The binder covered a patch of strands and neighbouring loops on a HotDog ACOT-type domain-containing protein from Acidobacteriota. This surface combined leucine and valine side chains with small polar residues and several charged groups. The binder was a helical miniprotein of 63 residues. All structures and binding effects described here were predicted by a model, and none was measured in an experiment.

The target sequence, which may represent a single domain of the protein, was: MLISREMVLNMDIALNEAMFGGDMMARMDKVAGITASLMSRNRRFLTLKVSELCFHSPVRAGEIIEFFATIARQGNTSMTLQINVQVYEPVSDLRRDVTSGEFVMVAVDEALRPEPILWKPDMVQAAAGTHDGPPGLRADRS

The starting binder sequence was: SAAESFAFFLALEPGRRAVRALFREHADDPAFRKMMINALREIAKNGTPKQRENARKVLAEVQ

Backbone model:
């Protein structure tokens, strides 16, 4: 499911013309939070990153980046989200992989105790079927 | 890094509670369990003394 798009600005790029990994992580963490809020009625999540980012391609200023999310696992109090980041080339309508990661989101109460996720079934079903945007992802990833 | 994020998560009792809950919820998912155990072992090896202690406690409970 496409969660967000943004244009990479010159201020986002290091002197060596690549986005810092920390800046990308912060964006992906926000996308994970947005995704959890879209999929449920819960007010609070603790975010746990459990995988390192694997970068396939640098991101340059003036490029459009797209953040896709899928639900990899559904628990009673947790969801595991796969966040995929791609560059979108609007003239060719092609996409290339930039990075991906897994984020475990734990629903919590005001005392930060795990609580059951109140799923939105229609949104969960939509996320399961929405990776059509990166058709080249499966063929061109390596 | 993932290890640094996980180590900070484990510093709080609610974070340790949440990790134990994750292992129970994913008891039938060997790939998820392997990933989490490897992350805990990394902290237990390379963390600060307190981080190592927290990771070892959780490892003892989930293995």

In the starting complex, F6 and F9 on the binder's first helix rested against target L48, with F9 also reaching L46. The second helix placed L22 against target V104 and V106, and E25 against the target loop from G75 to T77. The third helix brought F32 to target R73 and V104, and M35 and M36 to target V50. Each design was made from the current lead, initially this starting binder, and its changes were carried forward only if predicted binding improved.

The first design combined F6->W with E25->V, and the predicted result was a large loss of binding relative to the current lead. Binder F6 had contacted target L48, while binder E25 had lain along the target's G75 to T77 loop and hydrogen bonded to T77 and S78. The variant could not be placed reliably on the target. Valine cannot form those side-chain bonds, and tryptophan may have been too bulky, but the two effects could not be separated.

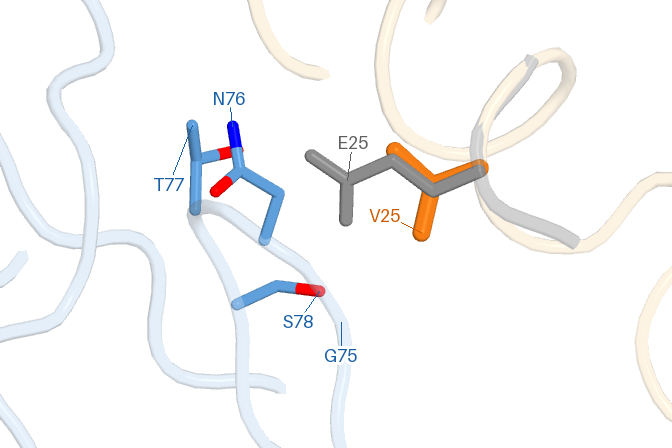
E25->V is overlaid on the earlier pose beside target G75, N76, T77 and S78, with the old side chain in gray, the new one in orange and target residues in blue. Throughout, dashed lines are the polar contacts of just the one model drawn; only those that persist from model to model count as bonds in the text.

With F9->H, the modelled affinity appeared far lower than that of the current lead. In the first helix, F9 had covered target L46 and L48, and no dependable binding arrangement emerged with histidine. Its ring is smaller and more polar, which probably made it a poor partner for the leucines.

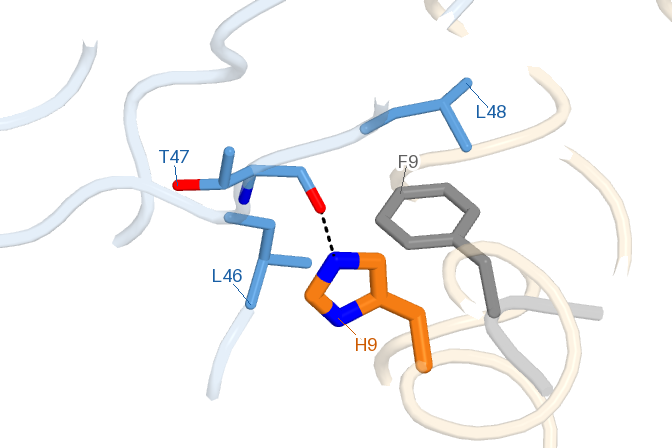
F9->H is shown with target L46, T47 and L48.

By the model's reckoning, the F9->A design was a far weaker binder than the current lead. Alanine left only a methyl group where the phenyl ring had met target L46 and L48, and the binder's position became uncertain. Nonpolar character alone was apparently insufficient without the size to reach these residues.

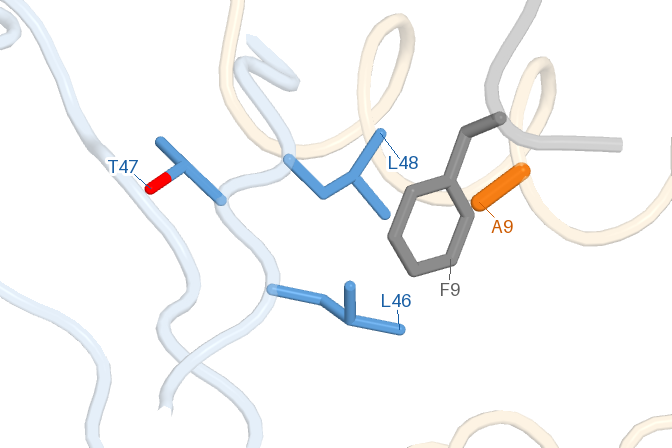
F9->A is overlaid on the earlier pose beside target L46, T47 and L48.

Binding was next examined for R17->E together with E25->D, both in the second helix, and the prediction was a gain over the current lead. Binder R17 had held a positive charge close to target R113, whereas E17 formed a salt bridge with that arginine and touched target P114. The shorter D25 hydrogen bonded to the backbone of target N76, T77 and S78, where E25 had reached the backbone only at T77. It also kept a bond to the S78 side chain and made a backbone hydrogen bond with target R73.

The binder shifted as well: its S5 gained contacts with target L48 and K49, its A21 met target P114, and its F32 left target R73. Relief of charge repulsion and a closer fit to the loop were both plausible contributors. The two changes were carried forward together.

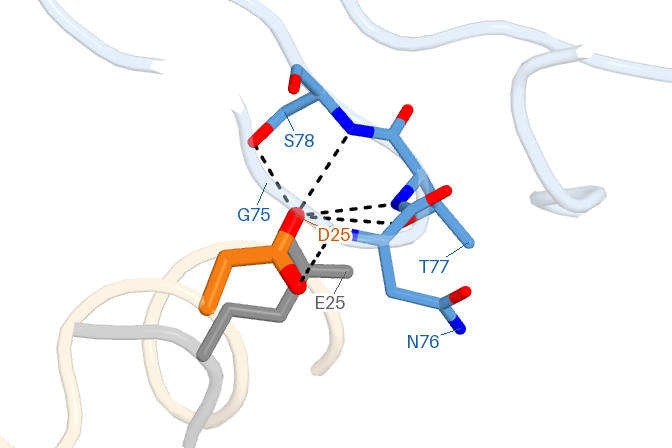
E25->D is shown with target G75, N76, T77 and S78.

The computed affinity of the F9->N design seemed far below that of this new lead. Binder F9 now lay across target L46, T47 and L48, and with asparagine the model found no convincing complex. Like histidine and alanine, the small amide presumably lacked the broad hydrophobic face that this strand favoured.

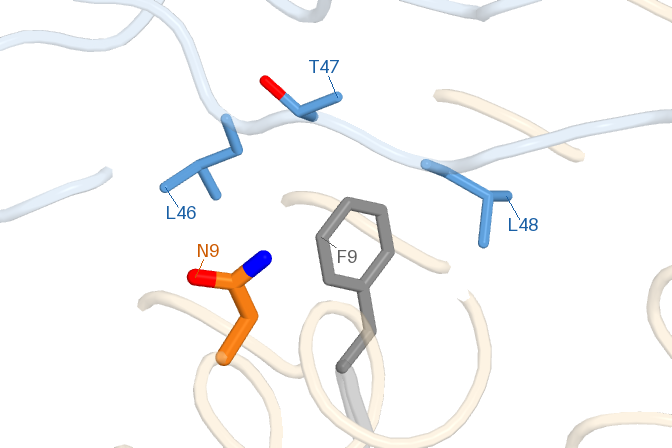
F9->N is shown with target L46, T47 and L48.

The model judged the F32->Y design a much weaker binder than the current lead. From the third helix, F32 had leaned on target V50, and adding a hydroxyl left the docking unresolved. That group may have been crowded, or buried among nonpolar side chains without a hydrogen-bonding partner.

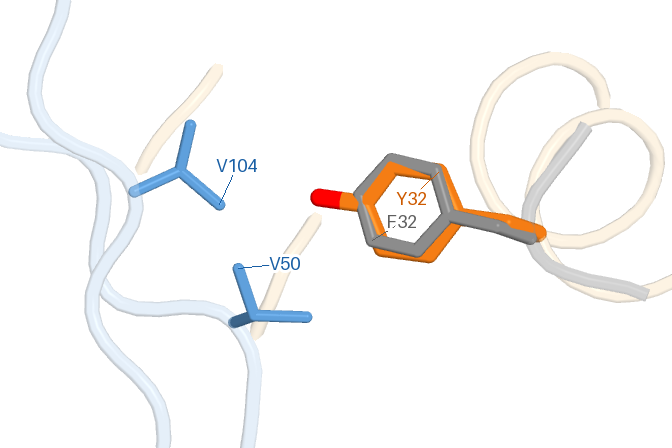
F32->Y is shown with target V50 and V104.

For D25->V combined with D28->K, the predicted outcome was a large loss of binding against the current lead. Binder D25 had bonded to target N76, T77 and S78, and D28, in the loop after the second helix, had formed a salt bridge with target R73. No trustworthy placement was obtained. Valine removed a carboxylate and lysine put a positive charge near an arginine, so either change could have been responsible.

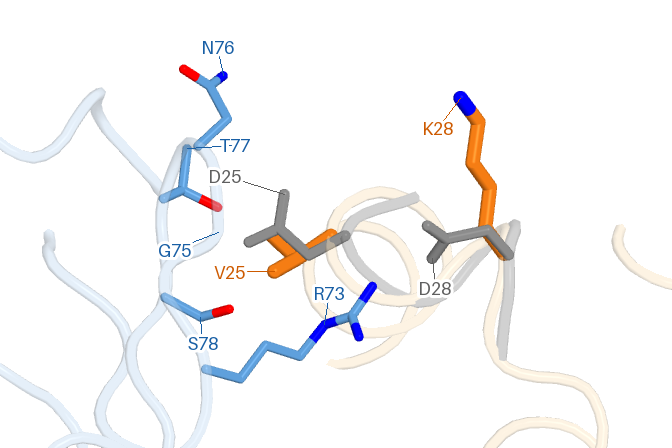
D25->V and D28->K are overlaid on the earlier pose beside target R73, G75, N76, T77 and S78.

The F6->Y design appeared to have a lower predicted affinity than the current lead. Tyrosine on the first helix still contacted target L48, as phenylalanine had, and binder M35 gained a contact with target V50. The contacts therefore did not explain the decline, although a hydroxyl beside leucine may have been costly to strip of water.

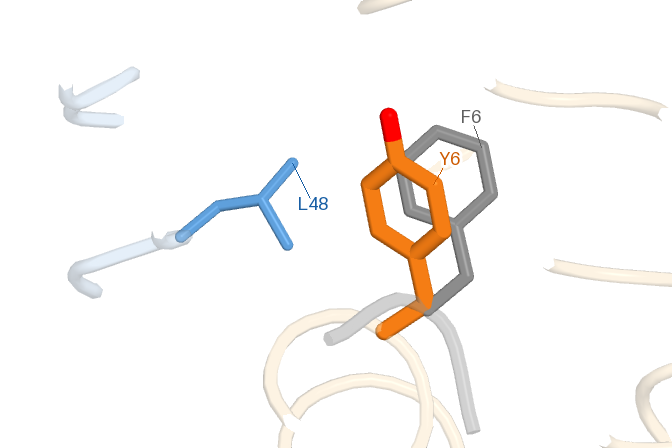
F6->Y is shown with target L48.

As modelled, the E17->Q design was a weaker binder than the current lead. Glutamine in the second helix still touched target P114 but lost both the packing and the salt bridge with target R113. Because glutamine is nearly the same size as glutamate, the comparison suggested that the negative charge itself was useful, beyond the mere removal of the original arginine.

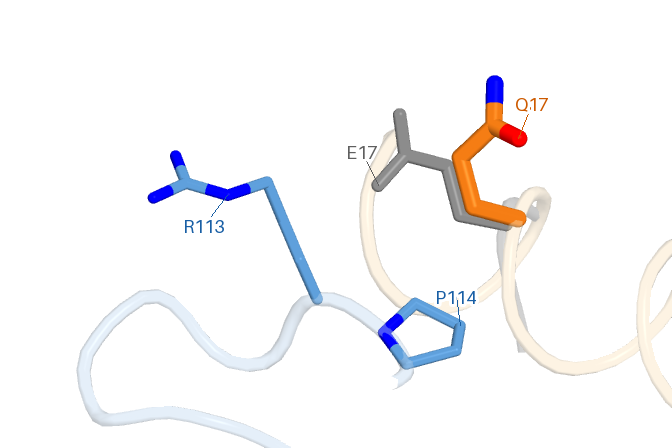
E17->Q is shown with target R113 and P114.

When binding was computed for P14->S, the result was a gain over the current lead. Proline, in the loop between the first two helices, had rested on target L112. Serine instead hydrogen bonded to the backbone of target A111 and L112 and lay against R113, while binder L12 took up contact with L112. Unlike proline, serine can donate hydrogen bonds, which probably suited the accessible backbone of this target loop. The change was kept.

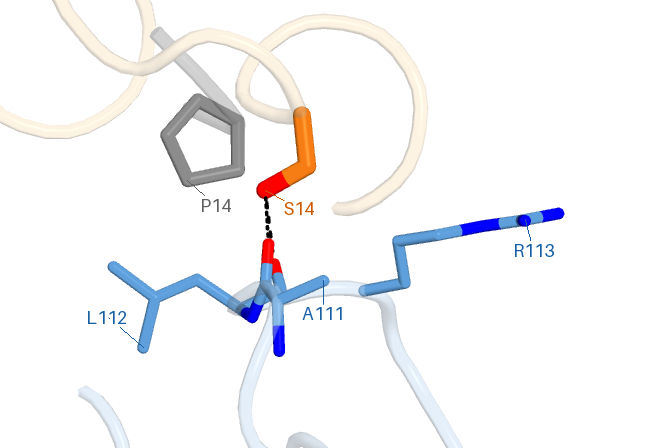
P14->S is shown with target A111, L112 and R113.

Pairing L12->M with F32->S seemingly left the predicted affinity far lower than that of the current lead. Binder L12, in the first loop, had touched target L46 and L112, and binder F32 had covered target V50 and V104. The variant had no well-defined bound position. Loss of the aromatic ring was a plausible cause, but the more flexible methionine could also have contributed.

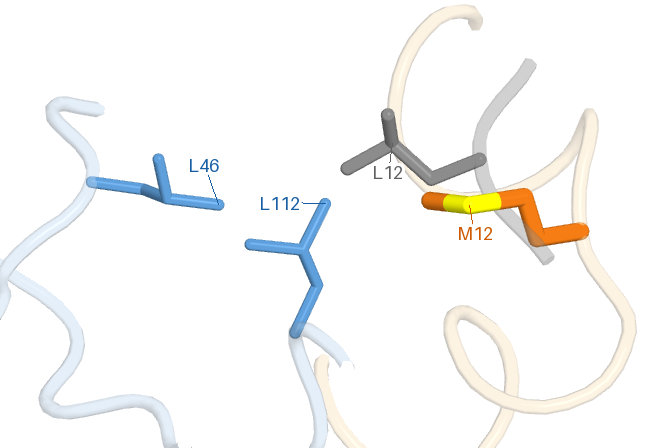
L12->M is shown with target L46 and L112.

According to the model, the S5->T design bound far more weakly than the current lead. On the first helix, S5 had fitted against target L48 and hydrogen bonded to the backbone of K49. Threonine retained a hydroxyl, yet the complex could not be predicted with confidence. Its extra methyl group may have found no room so close to the strand.

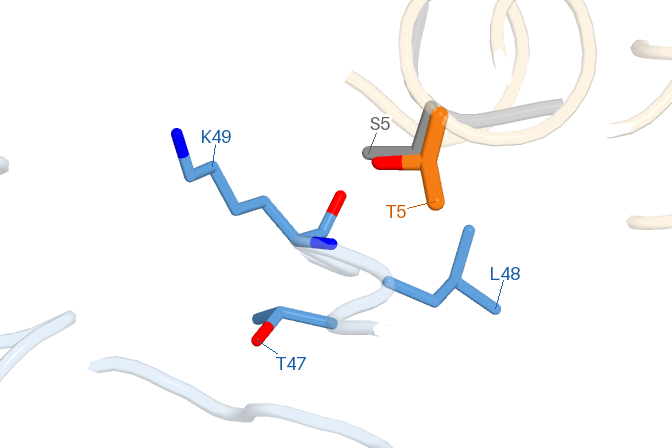
S5->T is overlaid on the earlier pose beside target T47, L48 and K49.

Examination of D28->Y returned a large loss in predicted binding relative to the current lead. Tyrosine could not reproduce the salt bridge from this binder loop position to target R73, and the model did not settle on a binding mode. The result suggested that the acid mattered, consistent with the earlier paired design that placed lysine here.

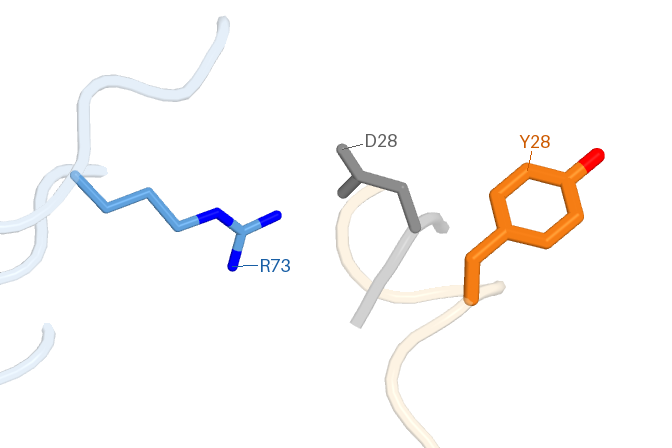
D28->Y is shown with target R73.

The expected affinity of the H26->V design was much lower than that of the current lead. Late in the second helix, H26 had lain against target R73, whereas the valine variant yielded no reliable interface. A short, branched side chain probably could not replace the flat ring against the arginine, and it may also have suited the helix less well.

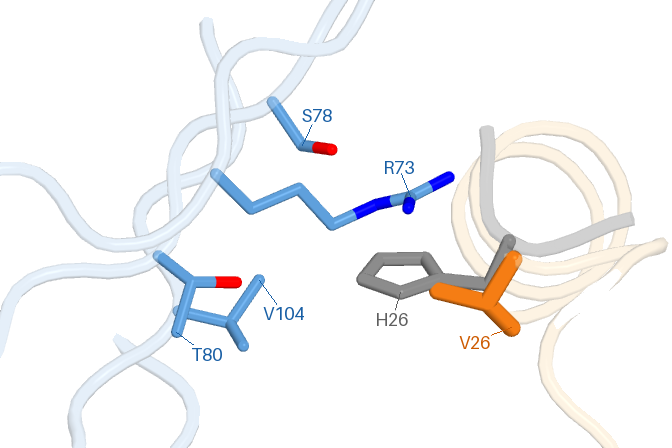
H26->V is shown with target R73, S78, T80 and V104.

By the model's estimate, the A31->L design was a weaker binder than the current lead. Neither alanine nor leucine at this third-helix position made a persistent contact with the target, so the interface offered no direct explanation.

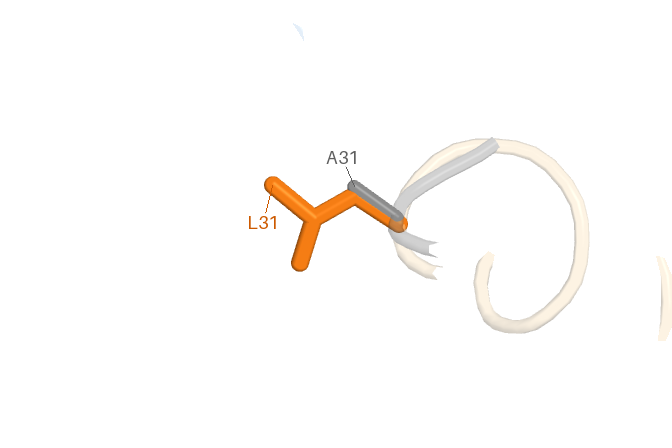
A31->L is shown on the binder, with no target residue near enough to be drawn.

For D29->N, the binding calculation gave a large loss relative to the current lead. Both aspartate and asparagine in this binder loop only grazed target R73, so the contacts did not account for the size of the effect. The charge may have attracted the arginine from a distance or helped to shape the loop.

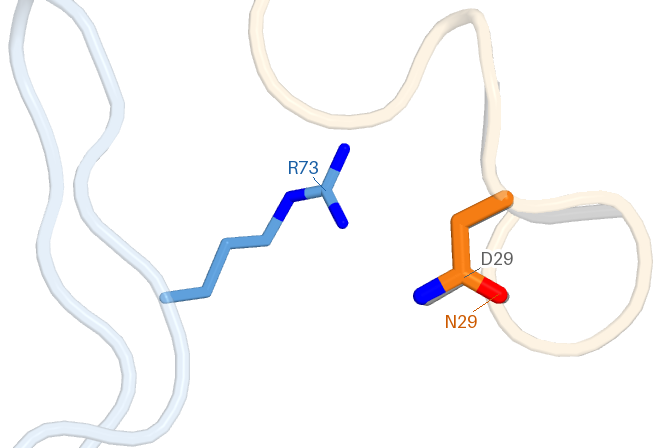
D29->N is shown with target R73.

With A18->I, the predicted affinity appeared far higher than that of the current lead. Alanine in the second helix had scarcely reached target P114, whereas isoleucine packed against it. The larger hydrophobic side chain probably filled space left open beside the proline ring. The hydrogen bond from binder S14 to the backbone of target A111 was lost, but this was apparently outweighed, and the change was retained.

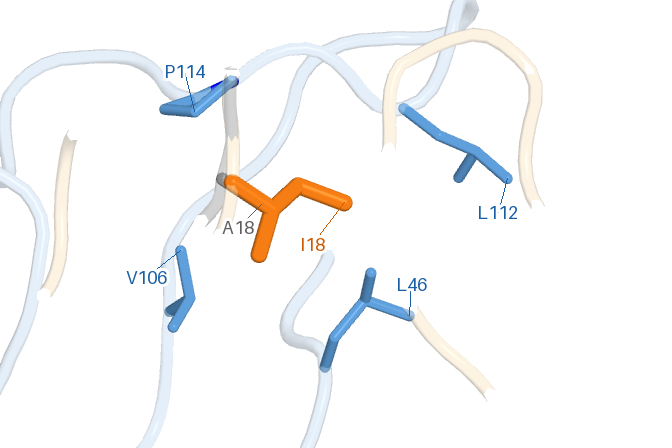
A18->I is shown with target L46, V106, L112 and P114.

The best design overall thus carried P14->S, R17->E, A18->I and E25->D. It was predicted to bind far better than the starting binder, and its interface was modelled with confidence.

Its sequence was: SAAESFAFFLALESGREIVRALFRDHADDPAFRKMMINALREIAKNGTPKQRENARKVLAEVQ

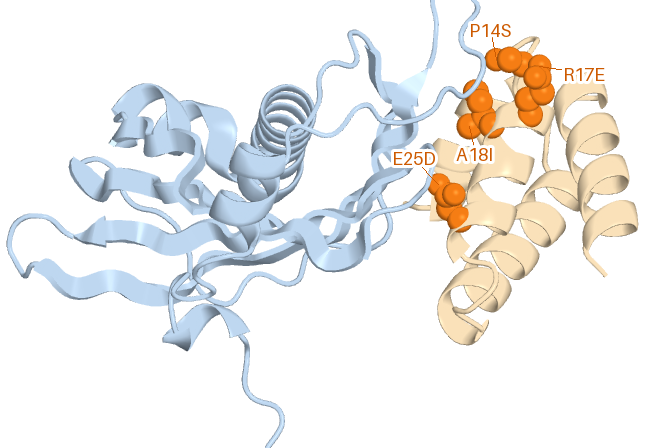
The whole final complex is shown with the target in pale blue, the binder in pale orange and the side chains that differ from the start as orange spheres.

Taken together, the predictions favoured a binder that covered the target's hydrophobic strands and nearby V50 with phenylalanines: F6 on target L48, F9 across L46 to L48, and F32 on L48, V50 and V104. Binder L22 added to this cover, although it was never varied. Smaller or more polar residues at binder position 9 and tyrosine at positions 6 or 32 were disfavoured, and position 5, close to the target backbone, was better served by serine than by threonine.

Along the target loop from A111 to P114, the predictions favoured a small hydrogen-bond donor at binder position 14, an acid at 17 facing target R113, and a larger aliphatic side chain at 18 against target P114. Across the site, they favoured aspartate at binder position 25 for the backbone of target N76 to S78, though its benefit was seen only alongside another change. Around target R73, the preferred binder residues were H26, D28 and D29. The changes to avoid, by these predictions, were those that removed acids near the target's arginines, replaced the H26 ring with valine, brought polar groups onto the hydrophobic patch, or enlarged binder A31 to leucine.